# Fitting a minibinder to ribosomal protein uS9

The surface this binder covers is mostly the exposed face of a beta sheet on small ribosomal subunit protein uS9. Aromatic and small aliphatic side chains lie there among polar groups and several positively charged arginines. The binder is a helical miniprotein of 93 residues. All structures and outcomes described here are model predictions, and none comes from an experiment.

Target sequence: MVKARKEPVNAVQVFGRKKTATAVAYCKRGKGLLRVNGRPLDQIEPKVLQYKLQEPLLLLGKEKFAGVDIRIRVSGGGHVAQIYAIRQAISKALVSFYQKYVDEASRKELKDILTQYDRTLLVADPRRCEPKKFGGPGARARYQKSYR

Starting binder: PSAEELYRRLVAVLSPAERRVFEEYPEVVNVLLAIASDEEVDYDEQVEYFREQLVQMVARERFGGDVGRARAKVAEVIRIVRRARRRAERAAQ

Here is the predicted structure of the unmutated complex.
Amino acid sequence: MVKARKEPVNAVQVFGRKKTATAVAYCKRGKGLLRVNGRPLDQIEPKVLQYKLQEPLLLLGKEKFAGVDIRIRVSGGGHVAQIYAIRQAISKALVSFYQKYVDEASRKELKDILTQYDRTLLVADPRRCEPKKFGGPGARARYQKSYR
Amino acid sequence: PSAEELYRRLVAVLSPAERRVFEEYPEVVNVLLAIASDEEVDYDEQVEYFREQLVQMVARERFGGDVGRARAKVAEVIRIVRRARRRAERAAQ
Repeated sequence: MVKARKEPVNAVQVFGRKKTATAVAYCKRGKGLLRVNGRPLDQIEPKVLQYKLQEPLLLLGKEKFAGVDIRIRVSGGGHVAQIYAIRQAISKALVSFYQKYVDEASRKELKDILTQYDRTLLVADPRRCEPKKFGGPGARARYQKSYR
Repeated sequence: PSAEELYRRLVAVLSPAERRVFEEYPEVVNVLLAIASDEEVDYDEQVEYFREQLVQMVARERFGGDVGRARAKVAEVIRIVRRARRRAERAAQ
């Protein structure tokens, strides 16, 4: 793999996720552009969920995003899950950018605002795994079948 | 091309054994497809950037925190997708 060296740019790359939907975000120093699969954020469907997409902007204030460009590619899942993946990717991108290129105090402030409102803006579903109670087959299945 | 179109192209060129692994790990595959759908990035560079994040995700969600097993599985999925992309690119010539 060989490529020409580009000029250094303050940038971070993260992904957000909901179920099988994923959103990969590329956040760099810029002019406040937000695009998803090449489209402006406000053109993303379904329109009834636009309010969910805008939550990071409304919570943190548009001025926090004015110095960055965020470009997102989405894959997998359904439309609702994709919306949640995108909003998580936006949130994680800004927090990571502040951690790397601003300072930790500012990052913590942003993180606290987001998690106080809705932890899923930064953290995947905390009830992801169900490792307990994986009993053997048989007994539960027989009980279940008997009383349909 | 979109991630959905890339998905279809890759499935068309996978062997049965490769397809089984590909379909078992959609959370990894979908990150790779999102990367592949972006013409402005170098695919291999971006995959390496995300490799550790994918390993940690898979370890937590599939292997009870076992990073070694997750790393092996993520590497396998990455190899399968890389080979399939090369096959699909040749078929599109």

At the start, the binder's helix 3 lays V31 and A34 against target residues F15, T22, V24 and R73. Helix 4 gathers F50, Q53, L54 and M57 around the target's F15. In the loop between these helices, D38 and E40 form salt bridges with target arginines. Each trial makes one substitution in the best binder so far, called the parent.

Trial 1. Y to N at position 49, in helix 4, gives higher predicted affinity. The tyrosine rests against the target's Q13 and hydrogen bonds to its backbone. Asparagine still touches Q13, while the backbone bond passes to the binder's Q53. A smaller side chain may let this neighbor reach the strand. N49 is carried forward.

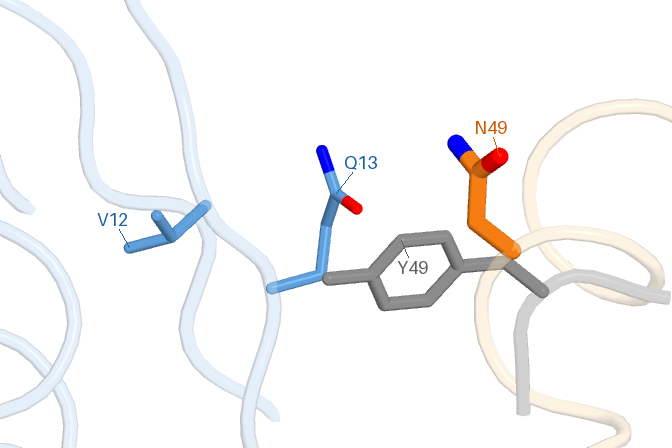
Y to N at position 49 beside target V12 and Q13, with the old side chain in gray, the new one in orange and target residues in blue. Here and below, any dashes link polar atoms that lie close in one sampled model; the description keeps to bonds found in a majority of the models.

Trial 2. With V to I at position 31, in helix 3, predicted affinity is much lower. The parent's valine touches target F15, T22 and V24, but isoleucine misses V24. Binder L54 also loses contact with target F15, and binder E40 stops packing against target R71. The extra methyl group probably crowds a snug site and disturbs the fit elsewhere. Valine stays.

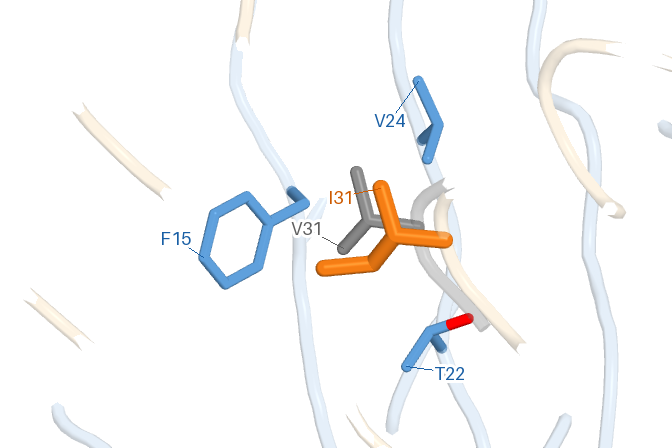
V to I at position 31, with target F15, T22 and V24.

Trial 3. N to S at position 30, also in helix 3, outperforms the parent in silico. Asparagine hydrogen bonds to the target's S75 and the backbone of T20, whereas serine bonds to target T22. Binder E4 gains a hydrogen bond to the backbone of target G76, and binder N49 gains one to target Q13, although binder A3 and V31 each lose some packing. The shorter polar side chain may seat the helix more comfortably. S30 joins the parent.

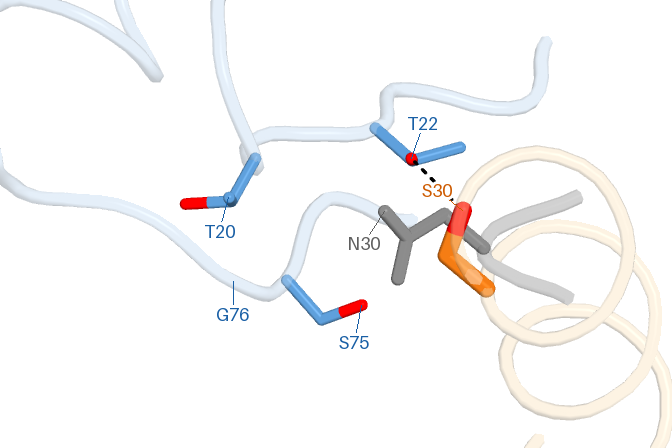
N to S at position 30, among target T20, T22, S75 and G76.

Trial 4. Predicted affinity is higher for A to V at position 34, one turn further along helix 3. In the parent, alanine reaches only the target's V24, while valine reaches T22 and R73 as well. Its branched, nonpolar side chain appears to fill spare room over the sheet, outweighing a lost contact between binder F50 and target Y26. V34 is kept.

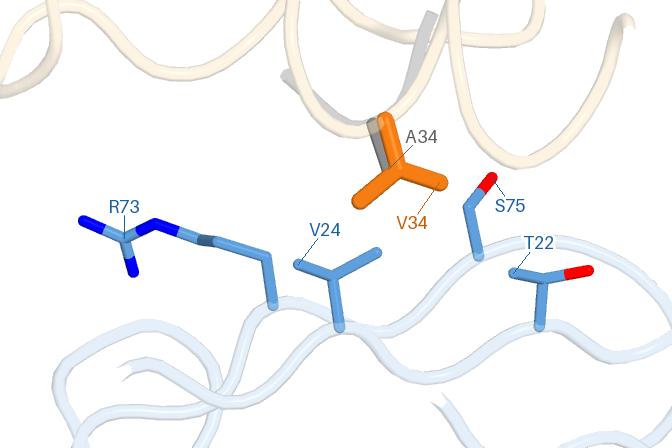
A to V at position 34, facing target T22, V24, R73 and S75.

Trial 5. I to V at position 35, in helix 3, leaves predicted affinity about the same. Isoleucine only grazes the target's Y26, and valine grazes V24 and Y26, so trimming this side chain probably sacrifices little. A new hydrogen bond from binder E4 to target S75 brings no evident benefit, and the parent keeps I35.

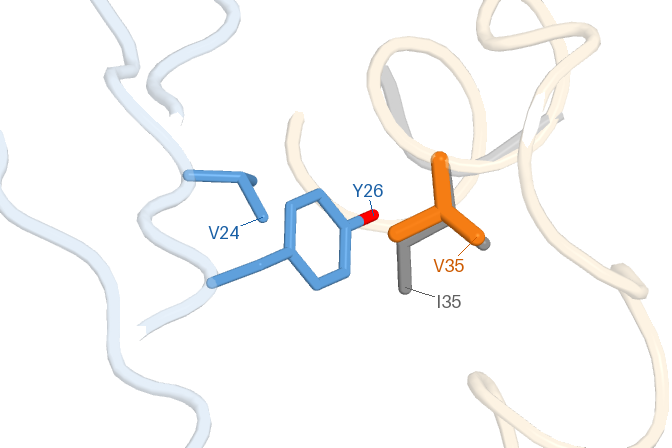
I to V at position 35, near target V24 and Y26.

Trial 6. M to L at position 57, in helix 4, performs on a par with the parent in silico. Both side chains lie against the target's F15 and R17. They are hydrophobic and similar in size, which likely makes either an adequate cover for this spot. Methionine remains.

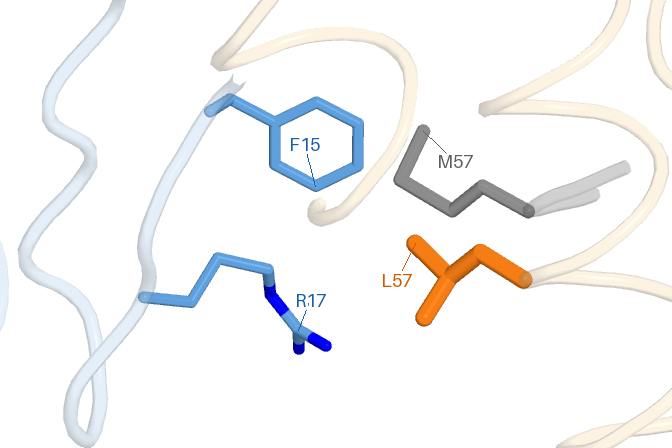
M to L at position 57, with target F15 and R17.

Trial 7. After E to V at position 40, in the loop, predicted affinity is essentially unchanged. Glutamate both leans on the target's R71 and forms a salt bridge with it. Valine preserves the contact without the charge, suggesting that this salt bridge adds little, perhaps because binder D38 pairs with the same arginine. The substitution is not adopted.

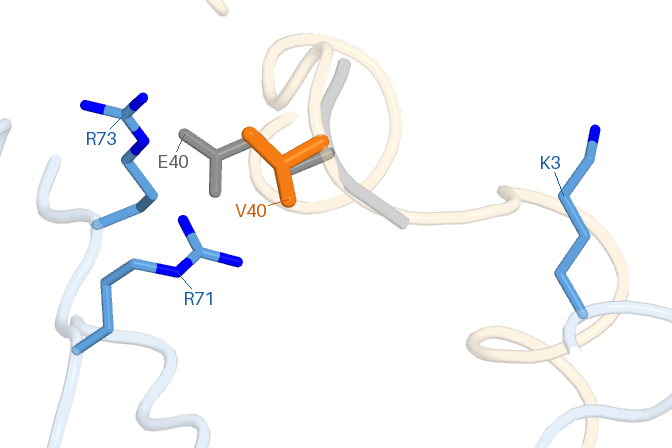
E to V at position 40, with target K3, R71 and R73.

Trial 8. D to I at position 38, in the same loop, underperforms in silico by a wide margin. Aspartate pairs with the target's R71 and rests on R73. Isoleucine touches target Y26 and R73 but cannot form the salt bridge, and the binder shifts. Its E40 lets go of target R71 and its V41 leaves target Y26, though its F50 now reaches that ring. The aspartate seems to anchor the loop, and it is retained.

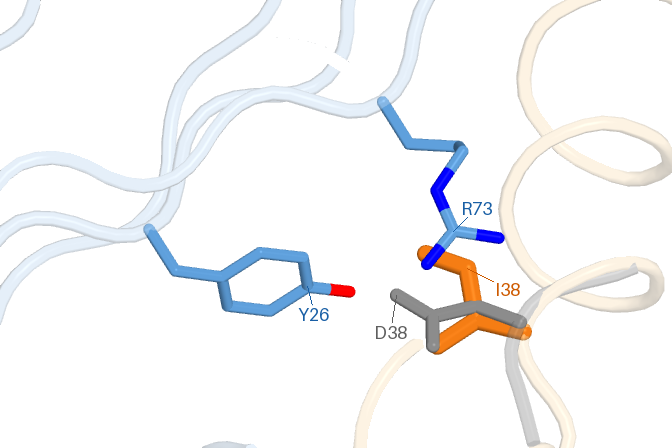
D to I at position 38, with target Y26 and R73 and the old binder superimposed on the new pose.

Trial 9. For Q to D at position 46, in helix 4, predicted affinity is far lower. Glutamine lies against the target's Y26. The variant cannot be placed on the target with confidence, so there are no new contacts to interpret. One possibility is that a shorter, charged side chain covers the aromatic ring poorly and is costly to remove from water. The parent keeps Q46.

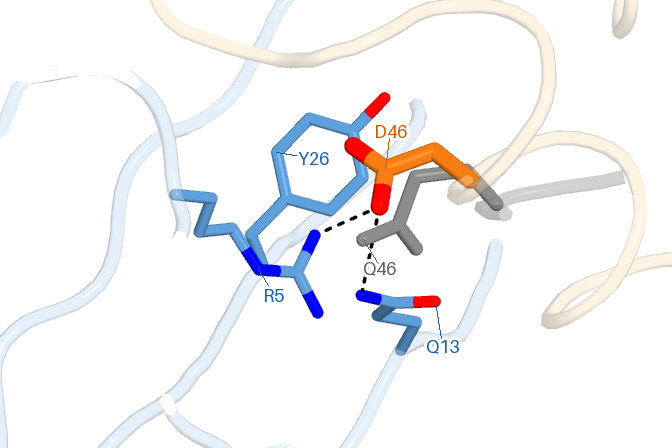
Q to D at position 46, with target R5, Q13 and Y26.

Trial 10. A to G at position 3, in helix 1, makes no real difference to predicted affinity. Alanine and glycine both just brush the target's S75, so the methyl group apparently contributes little at this edge of the interface. Alanine stays.

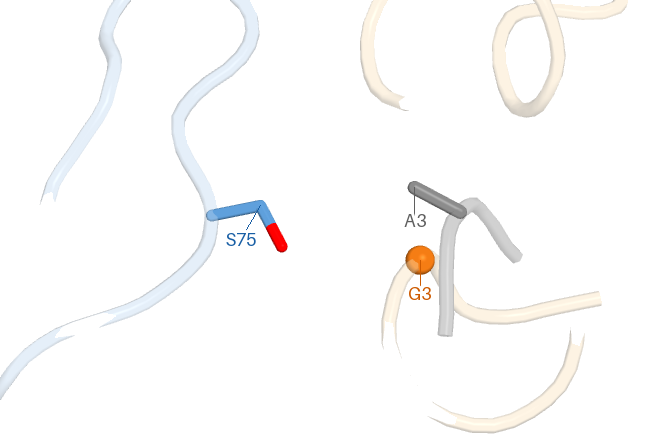
A to G at position 3, near target S75.

Trial 11. E to Q at position 40 roughly matches the parent in silico. Glutamine has much the same shape as glutamate, and it stays against the target's R71 while losing the salt bridge. As with valine, the result suggests that this loop position can do without a negative charge. The parent is unchanged.

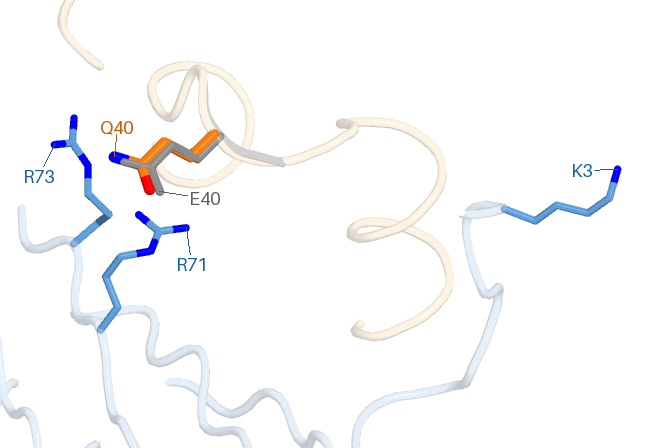
E to Q at position 40, alongside target K3, R71 and R73.

Trial 12. Predicted affinity holds about level with N to I at position 49. Isoleucine maintains contact with the target's Q13 but cannot make asparagine's side-chain hydrogen bond to it. That bond therefore looks dispensable, and the gain in trial 1 may owe more to removing tyrosine than to adding an amide. N49 remains in place.

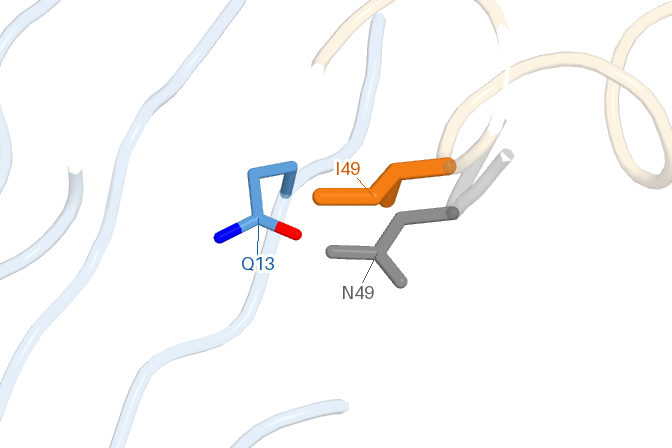
N to I at position 49, beside target Q13.

Trial 13. L to I at position 54, in helix 4, performs much like the parent in silico. Either isomer supplies a nonpolar surface for the target's F15. Binder F50 picks up contact with target Y26, and binder E4 a hydrogen bond to target S75, but these additions bring no clear gain. Leucine is kept.

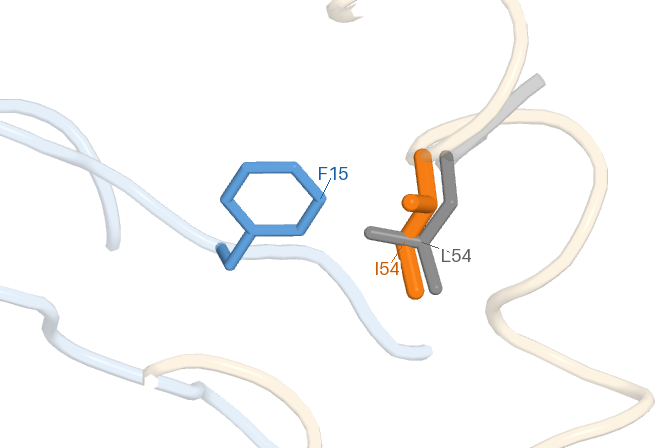
L to I at position 54, beside target F15.

Trial 14. With E to D at position 61, in helix 4, predicted affinity hardly moves. The shorter acid loses the salt bridge to the target's R17 and only skims R128. The binder shifts, and its E27 comes against target R17 as its M57 moves off. This exchange may compensate, although the contacts do not settle the matter. E61 stays.

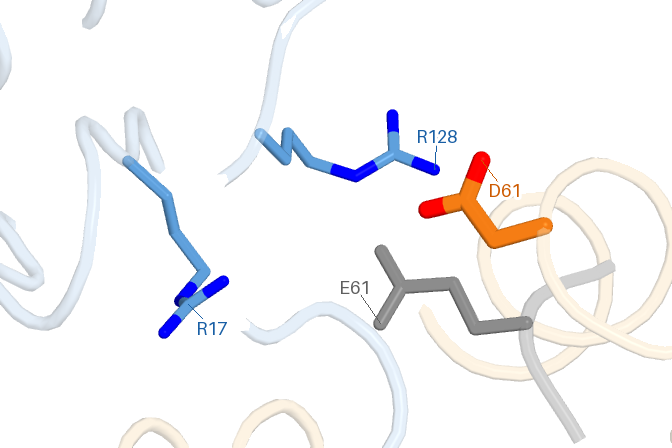
E to D at position 61, with target R17 and R128.

Trial 15. I to F at position 35 gives much lower predicted affinity. Where isoleucine scarcely meets the target's Y26, phenylalanine presses on V24. The binder changes position, and its V34 loses contact with target T22. Since the smaller valine is tolerated at position 35, the likely problem is a ring too bulky for the space. The substitution is dropped.

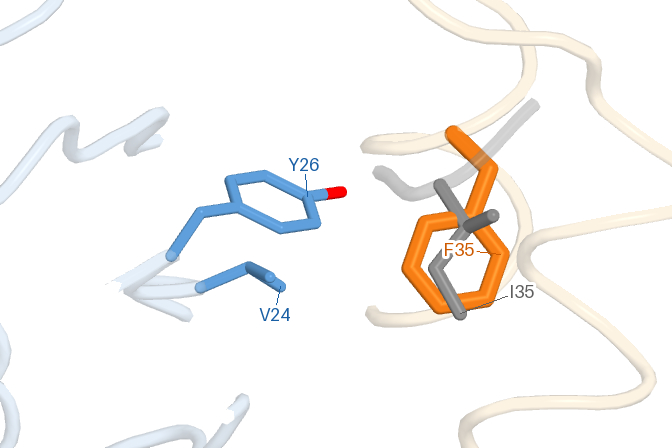
I to F at position 35, near target V24 and Y26.

Trial 16. A to V at position 3 comes out about even with the parent in silico. Valine makes fuller contact with the target's S75 than alanine does. Yet glycine, alanine and valine all fare alike, so packing at this spot appears to matter little. A3 is retained.

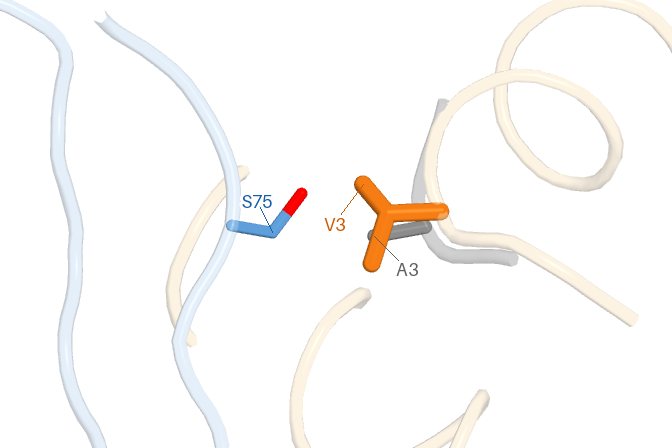
A to V at position 3, beside target S75.

Trial 17. Predicted affinity is little changed by E to T at position 27, in helix 3. Glutamate hardly reaches the target's R17, whereas threonine sits against it and forms a hydrogen bond. Meanwhile, packing against target T22 passes from binder V34 to binder S30. The gains and losses may cancel, and the parent keeps E27.

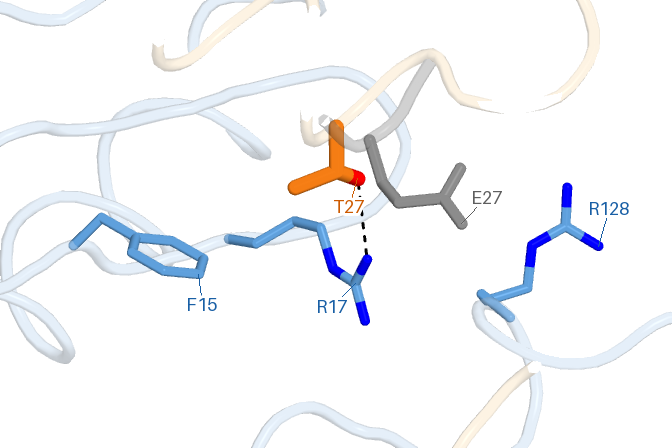
E to T at position 27, with target F15, R17 and R128.

Trial 18. N to Y at position 49, which restores the starting residue, underperforms in silico. Tyrosine touches the target's V12 as well as Q13, and bonds to the Q13 backbone instead of its side chain. Binder E4 also gains a hydrogen bond to target S75, and binder Q46 a contact with target Q13. These added contacts do not explain the decline, but trials 1 and 12 fit the idea that the large ring is awkward here. Asparagine stays.

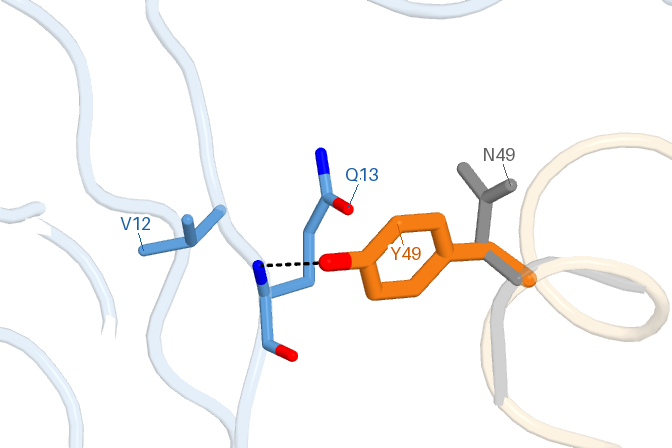
N to Y at position 49, beside target V12 and Q13.

The best design overall is the one made in trial 4. It carries N to S at position 30, A to V at position 34 and Y to N at position 49, and its predicted affinity is much higher than that of the starting binder.

Final binder: PSAEELYRRLVAVLSPAERRVFEEYPEVVSVLLVIASDEEVDYDEQVENFREQLVQMVARERFGGDVGRARAKVAEVIRIVRRARRRAERAAQ

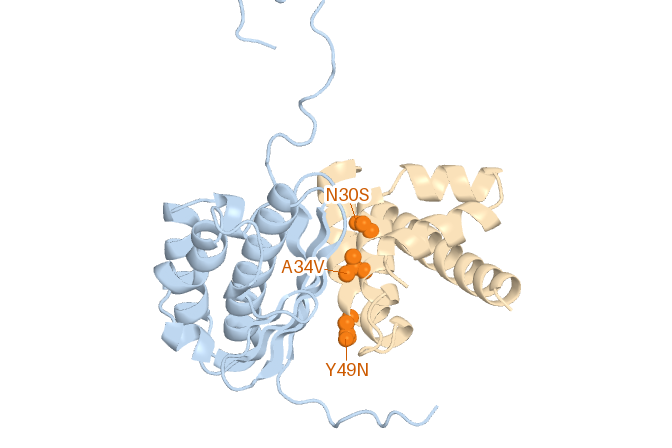
The whole final complex, with the target in pale blue, the binder in pale orange and the side chains that differ from the start as orange spheres.

For this target, the predictions favor a closely fitted nonpolar surface over the sheet. In the confidently modelled final complex, binder V31, F50, L54 and M57 surround target F15, while binder V34 spans target T22, V24 and R73. Helix 3 appears sensitive to size: serine is preferred to asparagine at position 30, and valine to alanine at 34, but isoleucine at 31 and phenylalanine at 35 are best avoided. Helix 4 accepts similarly sized hydrophobic replacements at 54 and 57.

Around that core, the predictions favor keeping the binder's acidic D38 paired with target R71, and its neutral Q46, rather than aspartate, against target Y26. Beside target Q13, they prefer a medium-sized residue at binder position 49, asparagine or isoleucine, to tyrosine. Binder positions 3, 27, 40 and 61 tolerate the substitutions tried, even when a salt bridge disappears or a contact is added. What the predictions seem to reward most is side chains sized to let both helices settle on the sheet, with an aspartate securing the loop between them.